Side-chain changes in a minibinder against a helix-turn-helix regulator

The target was a helix-turn-helix transcriptional regulator from Enterobacteriaceae, or possibly one domain of it: MTGFELRLWRRGFDWSQERAAEELGISVRSYITYESHEPPRIIALAALALEKKVNGRSDTDFLKWRQEHKLTQTNAAKMLGVSLRCYIDYEKIKAPYFACLAIHALEGANKFLI

The starting design was a 64-residue minibinder: MEEAKREVDEIAARPEATQEGRERLLQLYAIFDAVGDQEGIRRTFRAHMTYLAALMFREIAENQ

Predicted complex (target, then binder):
Amino acid sequence: MTGFELRLWRRGFDWSQERAAEELGISVRSYITYESHEPPRIIALAALALEKKVNGRSDTDFLKWRQEHKLTQTNAAKMLGVSLRCYIDYEKIKAPYFACLAIHALEGANKFLI
Amino acid sequence: MEEAKREVDEIAARPEATQEGRERLLQLYAIFDAVGDQEGIRRTFRAHMTYLAALMFREIAENQ
Repeated sequence: MTGFELRLWRRGFDWSQERAAEELGISVRSYITYESHEPPRIIALAALALEKKVNGRSDTDFLKWRQEHKLTQTNAAKMLGVSLRCYIDYEKIKAPYFACLAIHALEGANKFLI
Repeated sequence: MEEAKREVDEIAARPEATQEGRERLLQLYAIFDAVGDQEGIRRTFRAHMTYLAALMFREIAENQ
């Protein structure tokens, strides 16, 4: 997903940049940067979850999700497009909302489970 | 404009999302945007998001 395509995503909802940042659970400054460059994969996944009208859950169990899919921490981090350190923190500490949205997008896809 | 909307629906119904289909949807978006066809913009947005999702999940699966 390019920054231009992220802008199209936001405009598809008729949202301001401030509203889109709020819906993703990030700062508006970070959102503006992503439209100007390229969003991280985890942000692109979160945007896809919102397009499918997945209501936000902030309590995703990342350890359980990873183990159910028989993933290493390294592979899970690669799938989300985050560093291994960042992913390990998601398992230990409450993950940010956009990370929870990203997991819902991946679970909804089903294709990489087959 | 109705012909362009049918093309969006045809691309969206394809069994496999391709980079060519993604690029064509962006061209169709530009057509609808130029004439101010809000329904065409919204329809093309939905199809394009579906293409982005399919291509992204395929890439993730191939790198596992």

The site was mostly helical, with the target's hydrophobic L8, W9, L45 and L48 lying among the charged E5, R7, R11, R41 and E51. The binder laid its third helix across this surface, from F45 to I60, while its second helix contributed R22 and Y29. All structures and effects on binding here were computed, so they are plausible estimates rather than measurements. Each candidate was made from the running best and compared with it.

Where M49Y was made, in helix 3, the binder's predicted affinity slipped. The methionine had rested against the target's W9, L48 and E51, and with tyrosine the binder could not be placed reliably. A flexible side chain may fit there better than a rigid ring.

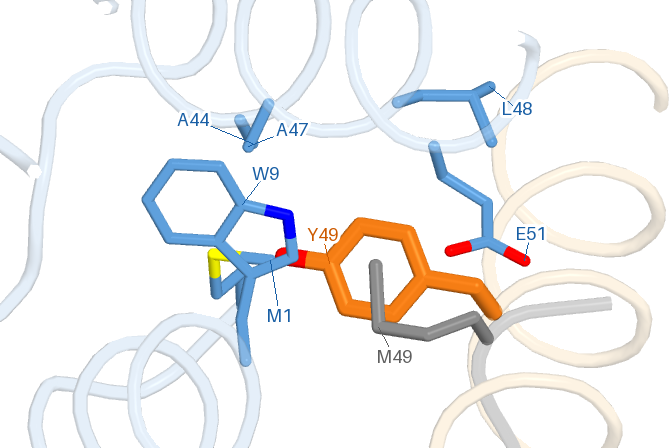
Binder change M49Y, with the old side chain in gray, the new one in orange, and target residues including W9, L48 and E51 in blue. Here and below, any dashes link polar atoms that lie close in one sampled model; the text goes by what most predictions agree on, which may be fewer bonds.

When the binder acquired R22H+F45W+M49W+A53M, the modelled complex was less stable, and its geometry was uncertain. The set removed the arginine that paired with target E5 and enlarged side chains facing target W9 and L48. Lost charge or crowding could each have been responsible, and the starting design remained the running best.

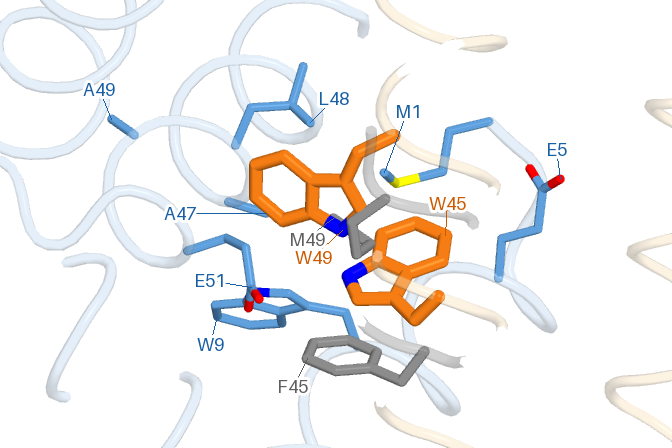
Binder changes M49W and F45W near target W9, L48 and E51.

Following D33E, in helix 2, the complex was predicted to be more stable. Aspartate had only grazed target R11, whereas glutamate formed salt bridges with both R7 and R11, presumably because its extra methylene brought the charge within reach. Binder Y29 also gained a hydrogen bond to target R7, and binder Q38 and I41 engaged R11, although binder L52 left target E5. This candidate became the running best.

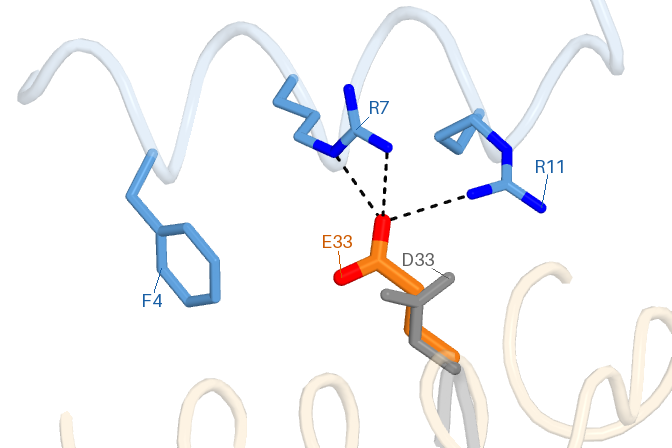
Binder change D33E near target F4, R7 and R11, with the old binder laid onto the new pose.

With E33D+F45A+H48F+Y51F, computed binding went down sharply, and no dependable structure emerged. The set shortened the newly placed glutamate, removed the ring lying on target L8 and W9, and replaced the histidine that hydrogen-bonded to target E5. Binder Y51 had made no lasting contact. The cost could not be assigned to any one change.

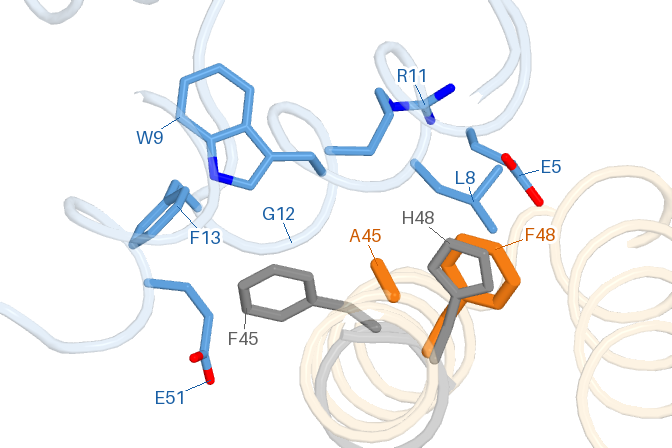
Binder changes F45A and H48F near target E5, L8, W9 and G12.

Once I41T+L52E+A53Q+F57L was in the sequence, predicted affinity was far lower. Binder I41 had touched target R11, L52 had touched M1, and A53 and F57 had covered the patch around target L48. Making this face smaller or more polar plausibly spoiled its hydrophobic packing, but the new arrangement was too uncertain to confirm that.

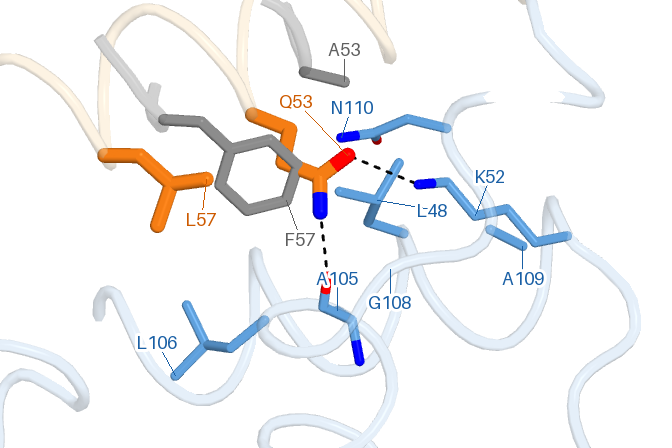
Binder changes F57L and A53Q near target L48, A105, L106 and A109.

Where F45A was made alone, the expected affinity slipped. Phenylalanine had spanned the target's L8, W9, G12, F13 and E51, while alanine met only R11. Nearby contacts rearranged too, with binder Q38 and I41 letting go of R11 and binder T50 finding target E51. A methyl group seemed too short to hold this part of the helix in place.

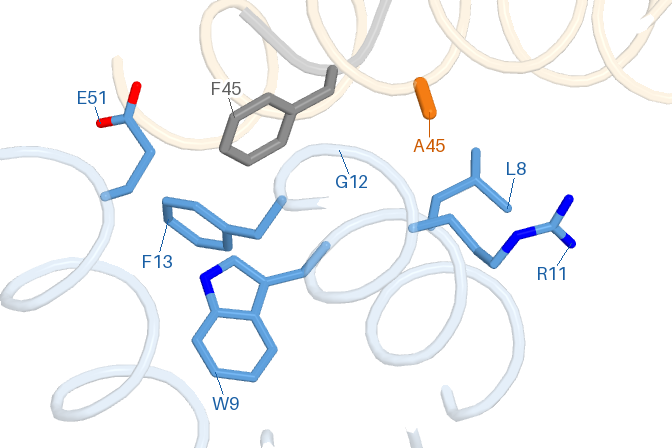
Binder change F45A near target L8, W9, R11 and G12.

When the binder instead acquired F45R, the modelled complex was about as stable as before. Arginine still lay along target L8, W9, G12 and F13, and it added a salt bridge to E51. This suggested that a long side chain could stand in for the aromatic ring. The change was not kept.

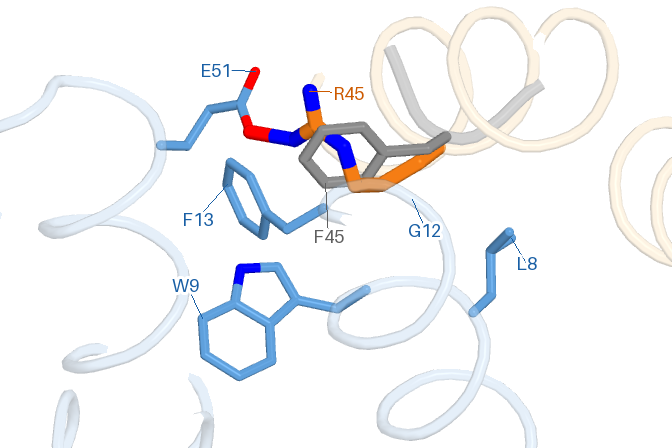
Binder change F45R near target W9, F13 and E51.

Following R22F, in helix 2, the complex was predicted to be much less stable. Arginine had formed a salt bridge with target E5, and its replacement left no trustworthy binding mode. Phenylalanine offers a carboxylate neither charge nor a conventional hydrogen bond, so that pairing was probably an important anchor.

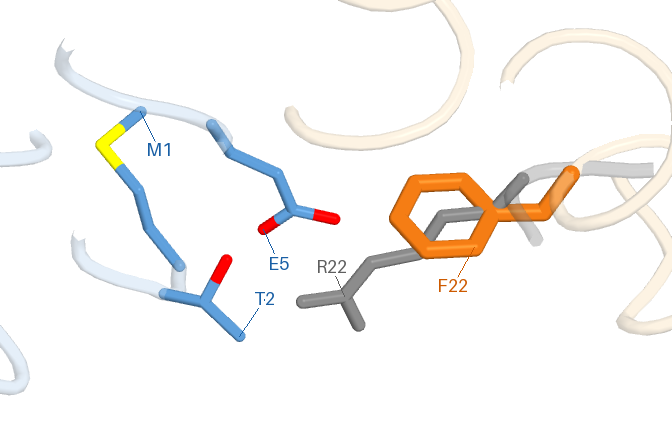
Binder change R22F near target M1, T2 and E5.

With I60Q, near the end of helix 3, computed binding went down. Isoleucine had nestled against target R41 and M79, but glutamine only brushed them, and binder F57 lost its contact with target A105. A polar amide was likely a poor partner for the methionine and the arginine's aliphatic stem.

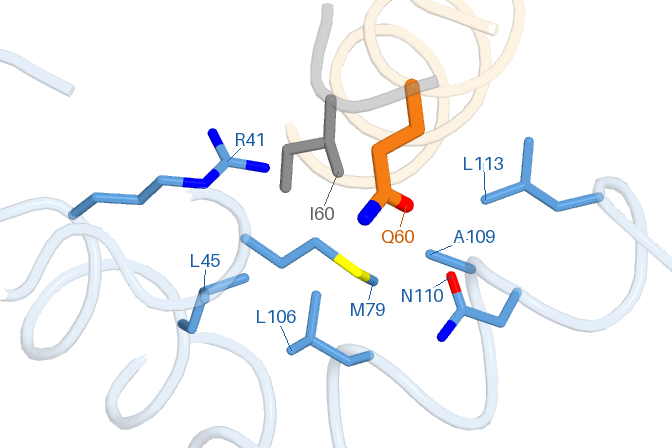
Binder change I60Q near target R41, M79, L106 and L113.

Once F45Q was in the sequence, predicted affinity was higher. Glutamine stayed against target L8, W9 and G12 and added a hydrogen bond to the backbone of W9. Elsewhere, binder M49 reached target M1 and binder E59 paired with target R41. Glutamine appeared to combine the reach that alanine lacked with a backbone bond that neither phenylalanine nor arginine made. It joined D33E in the running best.

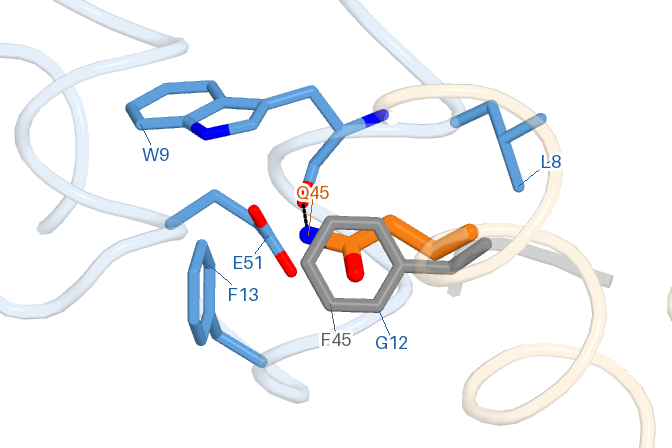
Binder change F45Q near target L8, W9 and G12.

Where A47V was made, in helix 3, the expected affinity was essentially preserved. Neither residue kept up a contact with the target, which fitted the neutral result. A hydrogen bond appeared between binder Q45 and target E51 without evident benefit, and the alanine was retained.

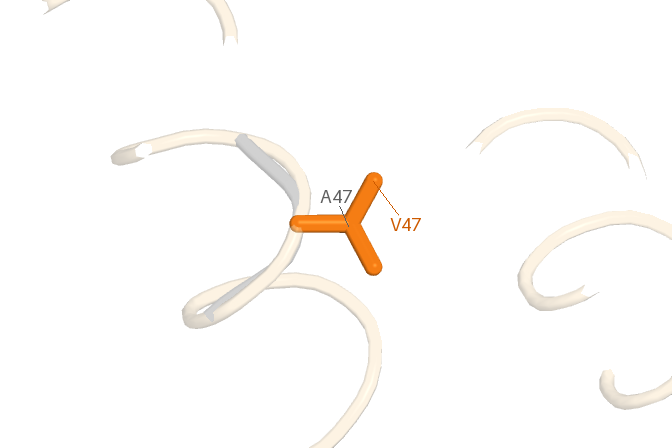
Binder change A47V, with no target residue close enough to be drawn.

When the binder acquired H48K, also in helix 3, the modelled complex was far less stable. Histidine had sat against target E5 and L8 and hydrogen-bonded to E5. Lysine touched the same residues and made a salt bridge with E5, so the contacts did not explain the loss. The compact ring may supply a fit that a flexible lysine cannot.

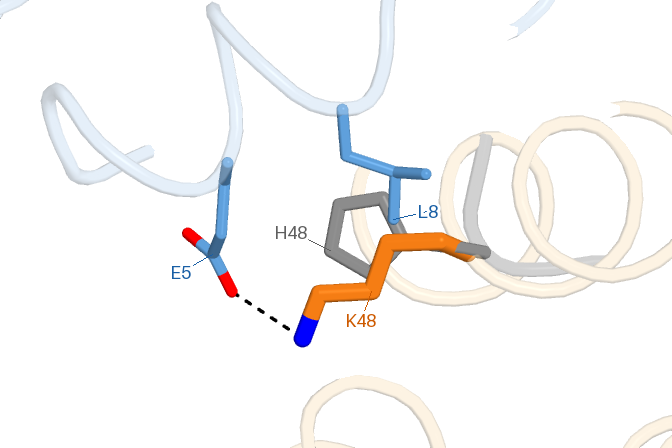
Binder change H48K near target E5 and L8.

Following Y29F+Q38T+F57E+R58E, the complex was predicted to be less stable. Binder F29 kept the tyrosine's contacts with target F4 and L8 and also leaned on R7 and R11. However, T38 lost the glutamine's hydrogen bond to the target's R11 backbone, and E57 abandoned the patch of target L45, L48, L106 and A109. Position 58 had no regular partner in either form. The losses at 38 and 57 were plausible causes, though neither was isolated.

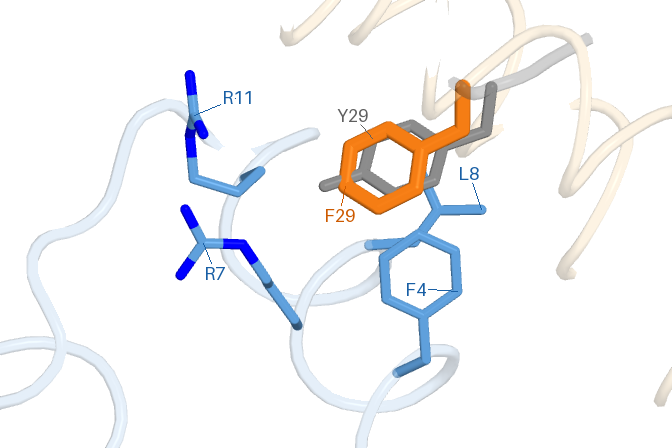
Binder change Y29F near target F4, R7, L8 and R11.

With I60F, computed binding went down. The ring settled on target L106 in place of R41 and M79, while binder F57 lost target L48 and binder Q64 lost M79. Taken with I60Q, this suggested that the position depended on isoleucine's compact shape as well as its hydrophobicity.

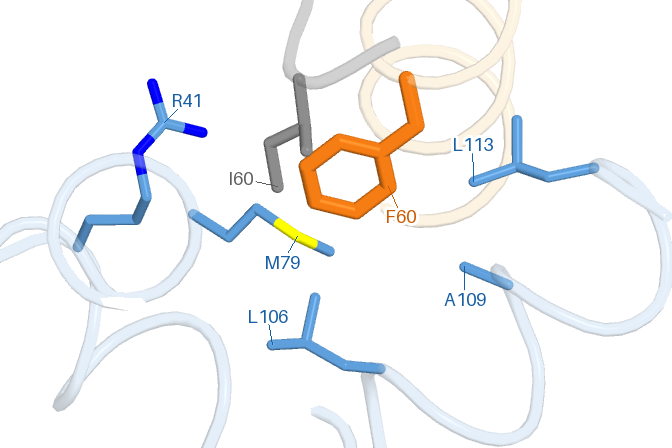
Binder change I60F near target R41, M79 and L106.

Once Q64I was in the sequence, predicted affinity was about unchanged. This C-terminal loop residue kept its contact with target M79 and added N75. Extra packing at a presumably mobile chain end seemed to count for little, and the glutamine stayed.

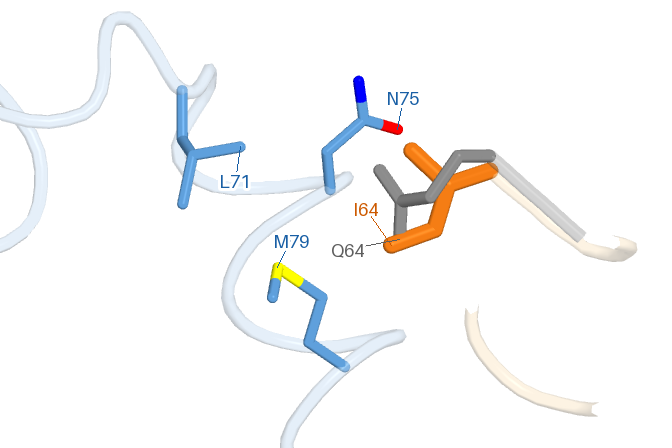
Binder change Q64I near target L71, N75 and M79.

Where Q38D+Q45A+A47K+F57L was made, the expected affinity fell steeply. Binder positions 38 and 45 lost their hydrogen bonds to the target backbone at R11 and W9, respectively. Leucine at 57 held target L48 and A109 but gave up L45 and L106, binder I60 came away from target R41 and M79, and K47 found no steady partner. Helix 3 appeared to have loosened at both ends, with no single change clearly to blame.

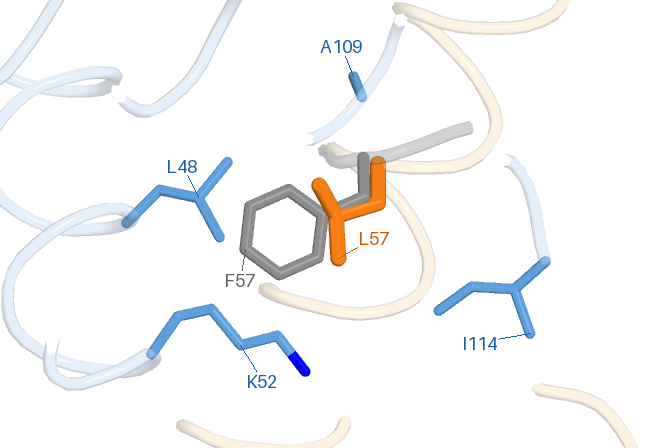
Binder change F57L near target L48 and A109, with the old binder laid onto the new pose.

When the binder acquired A4Y+I11L+Y29F+T50R, the modelled complex was more stable. Of the changed residues, only F29 consistently touched the target, again extending from F4 and L8 to R7 and R11. Binder T44 gained target L8 and binder Q45 gained F13, while some contacts with target M1, M79 and L106 lapsed. Y29F was a tempting explanation, but it was never tested alone and had also appeared in a losing set. Positions 4 and 11 in helix 1, or 50 in helix 3, might have acted through the binder's own fold. The whole set entered the running best.

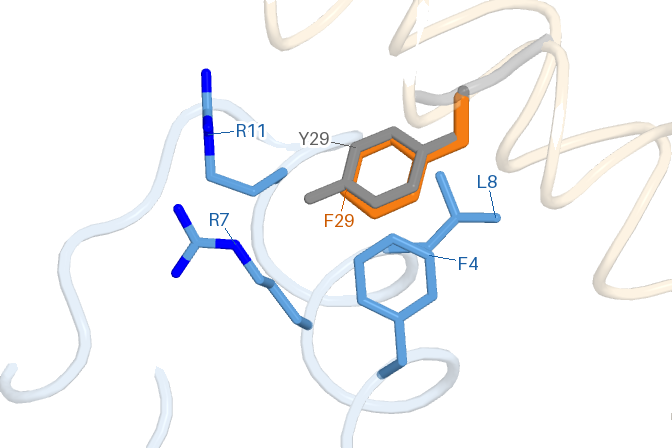
Binder change Y29F near target F4, R7, L8 and R11, with the old binder laid onto the new pose.

Following L26I, in helix 2, the complex was predicted to be about equally stable. Both isomers lay against target F4 and E5, and binder A30 picked up a contact with F4. The spot apparently accepted either branching pattern, and leucine was retained.

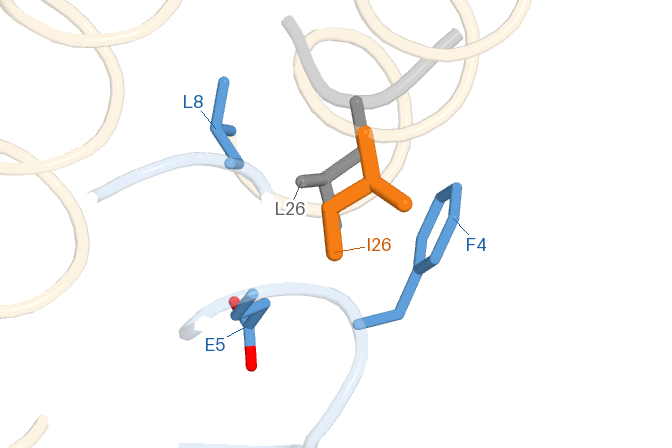
Binder change L26I near target F4, E5 and L8.

The best design overall carried A4Y+I11L+Y29F+D33E+F45Q+T50R and was predicted to bind far better than the start, with a confidently modelled interface: MEEYKREVDELAARPEATQEGRERLLQLFAIFEAVGDQEGIRRTQRAHMRYLAALMFREIAENQ

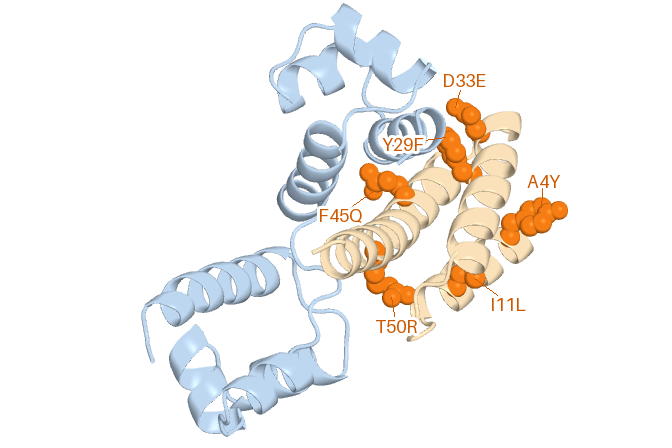
The final complex, with the target in pale blue, the binder in pale orange and the side chains that differ from the start as orange spheres.

For this target, the predictions favored well-placed polar contacts along the stretch from E5 to G12. On the binder, that meant arginine at 22 and histidine at 48 facing target E5, glutamate at 33 to reach R7 and R11, and glutamine at 45 to lie across L8, W9 and G12 while bonding to the backbone. Glutamine at 38 and phenylalanine at 29 belonged to the same arrangement, although their support came only from combined changes.

Further along helix 3, the predictions favored fitted hydrophobic side chains: methionine at 49, isoleucine at 60 and, less directly, phenylalanine at 57. They argued against the aromatic replacements tried at 22, 49 and 60, alanine at 45, lysine at 48 and glutamine at 60. The changes tried at 26, 47 and 64 made little difference, and an added contact, even a salt bridge, did not by itself promise stronger predicted binding.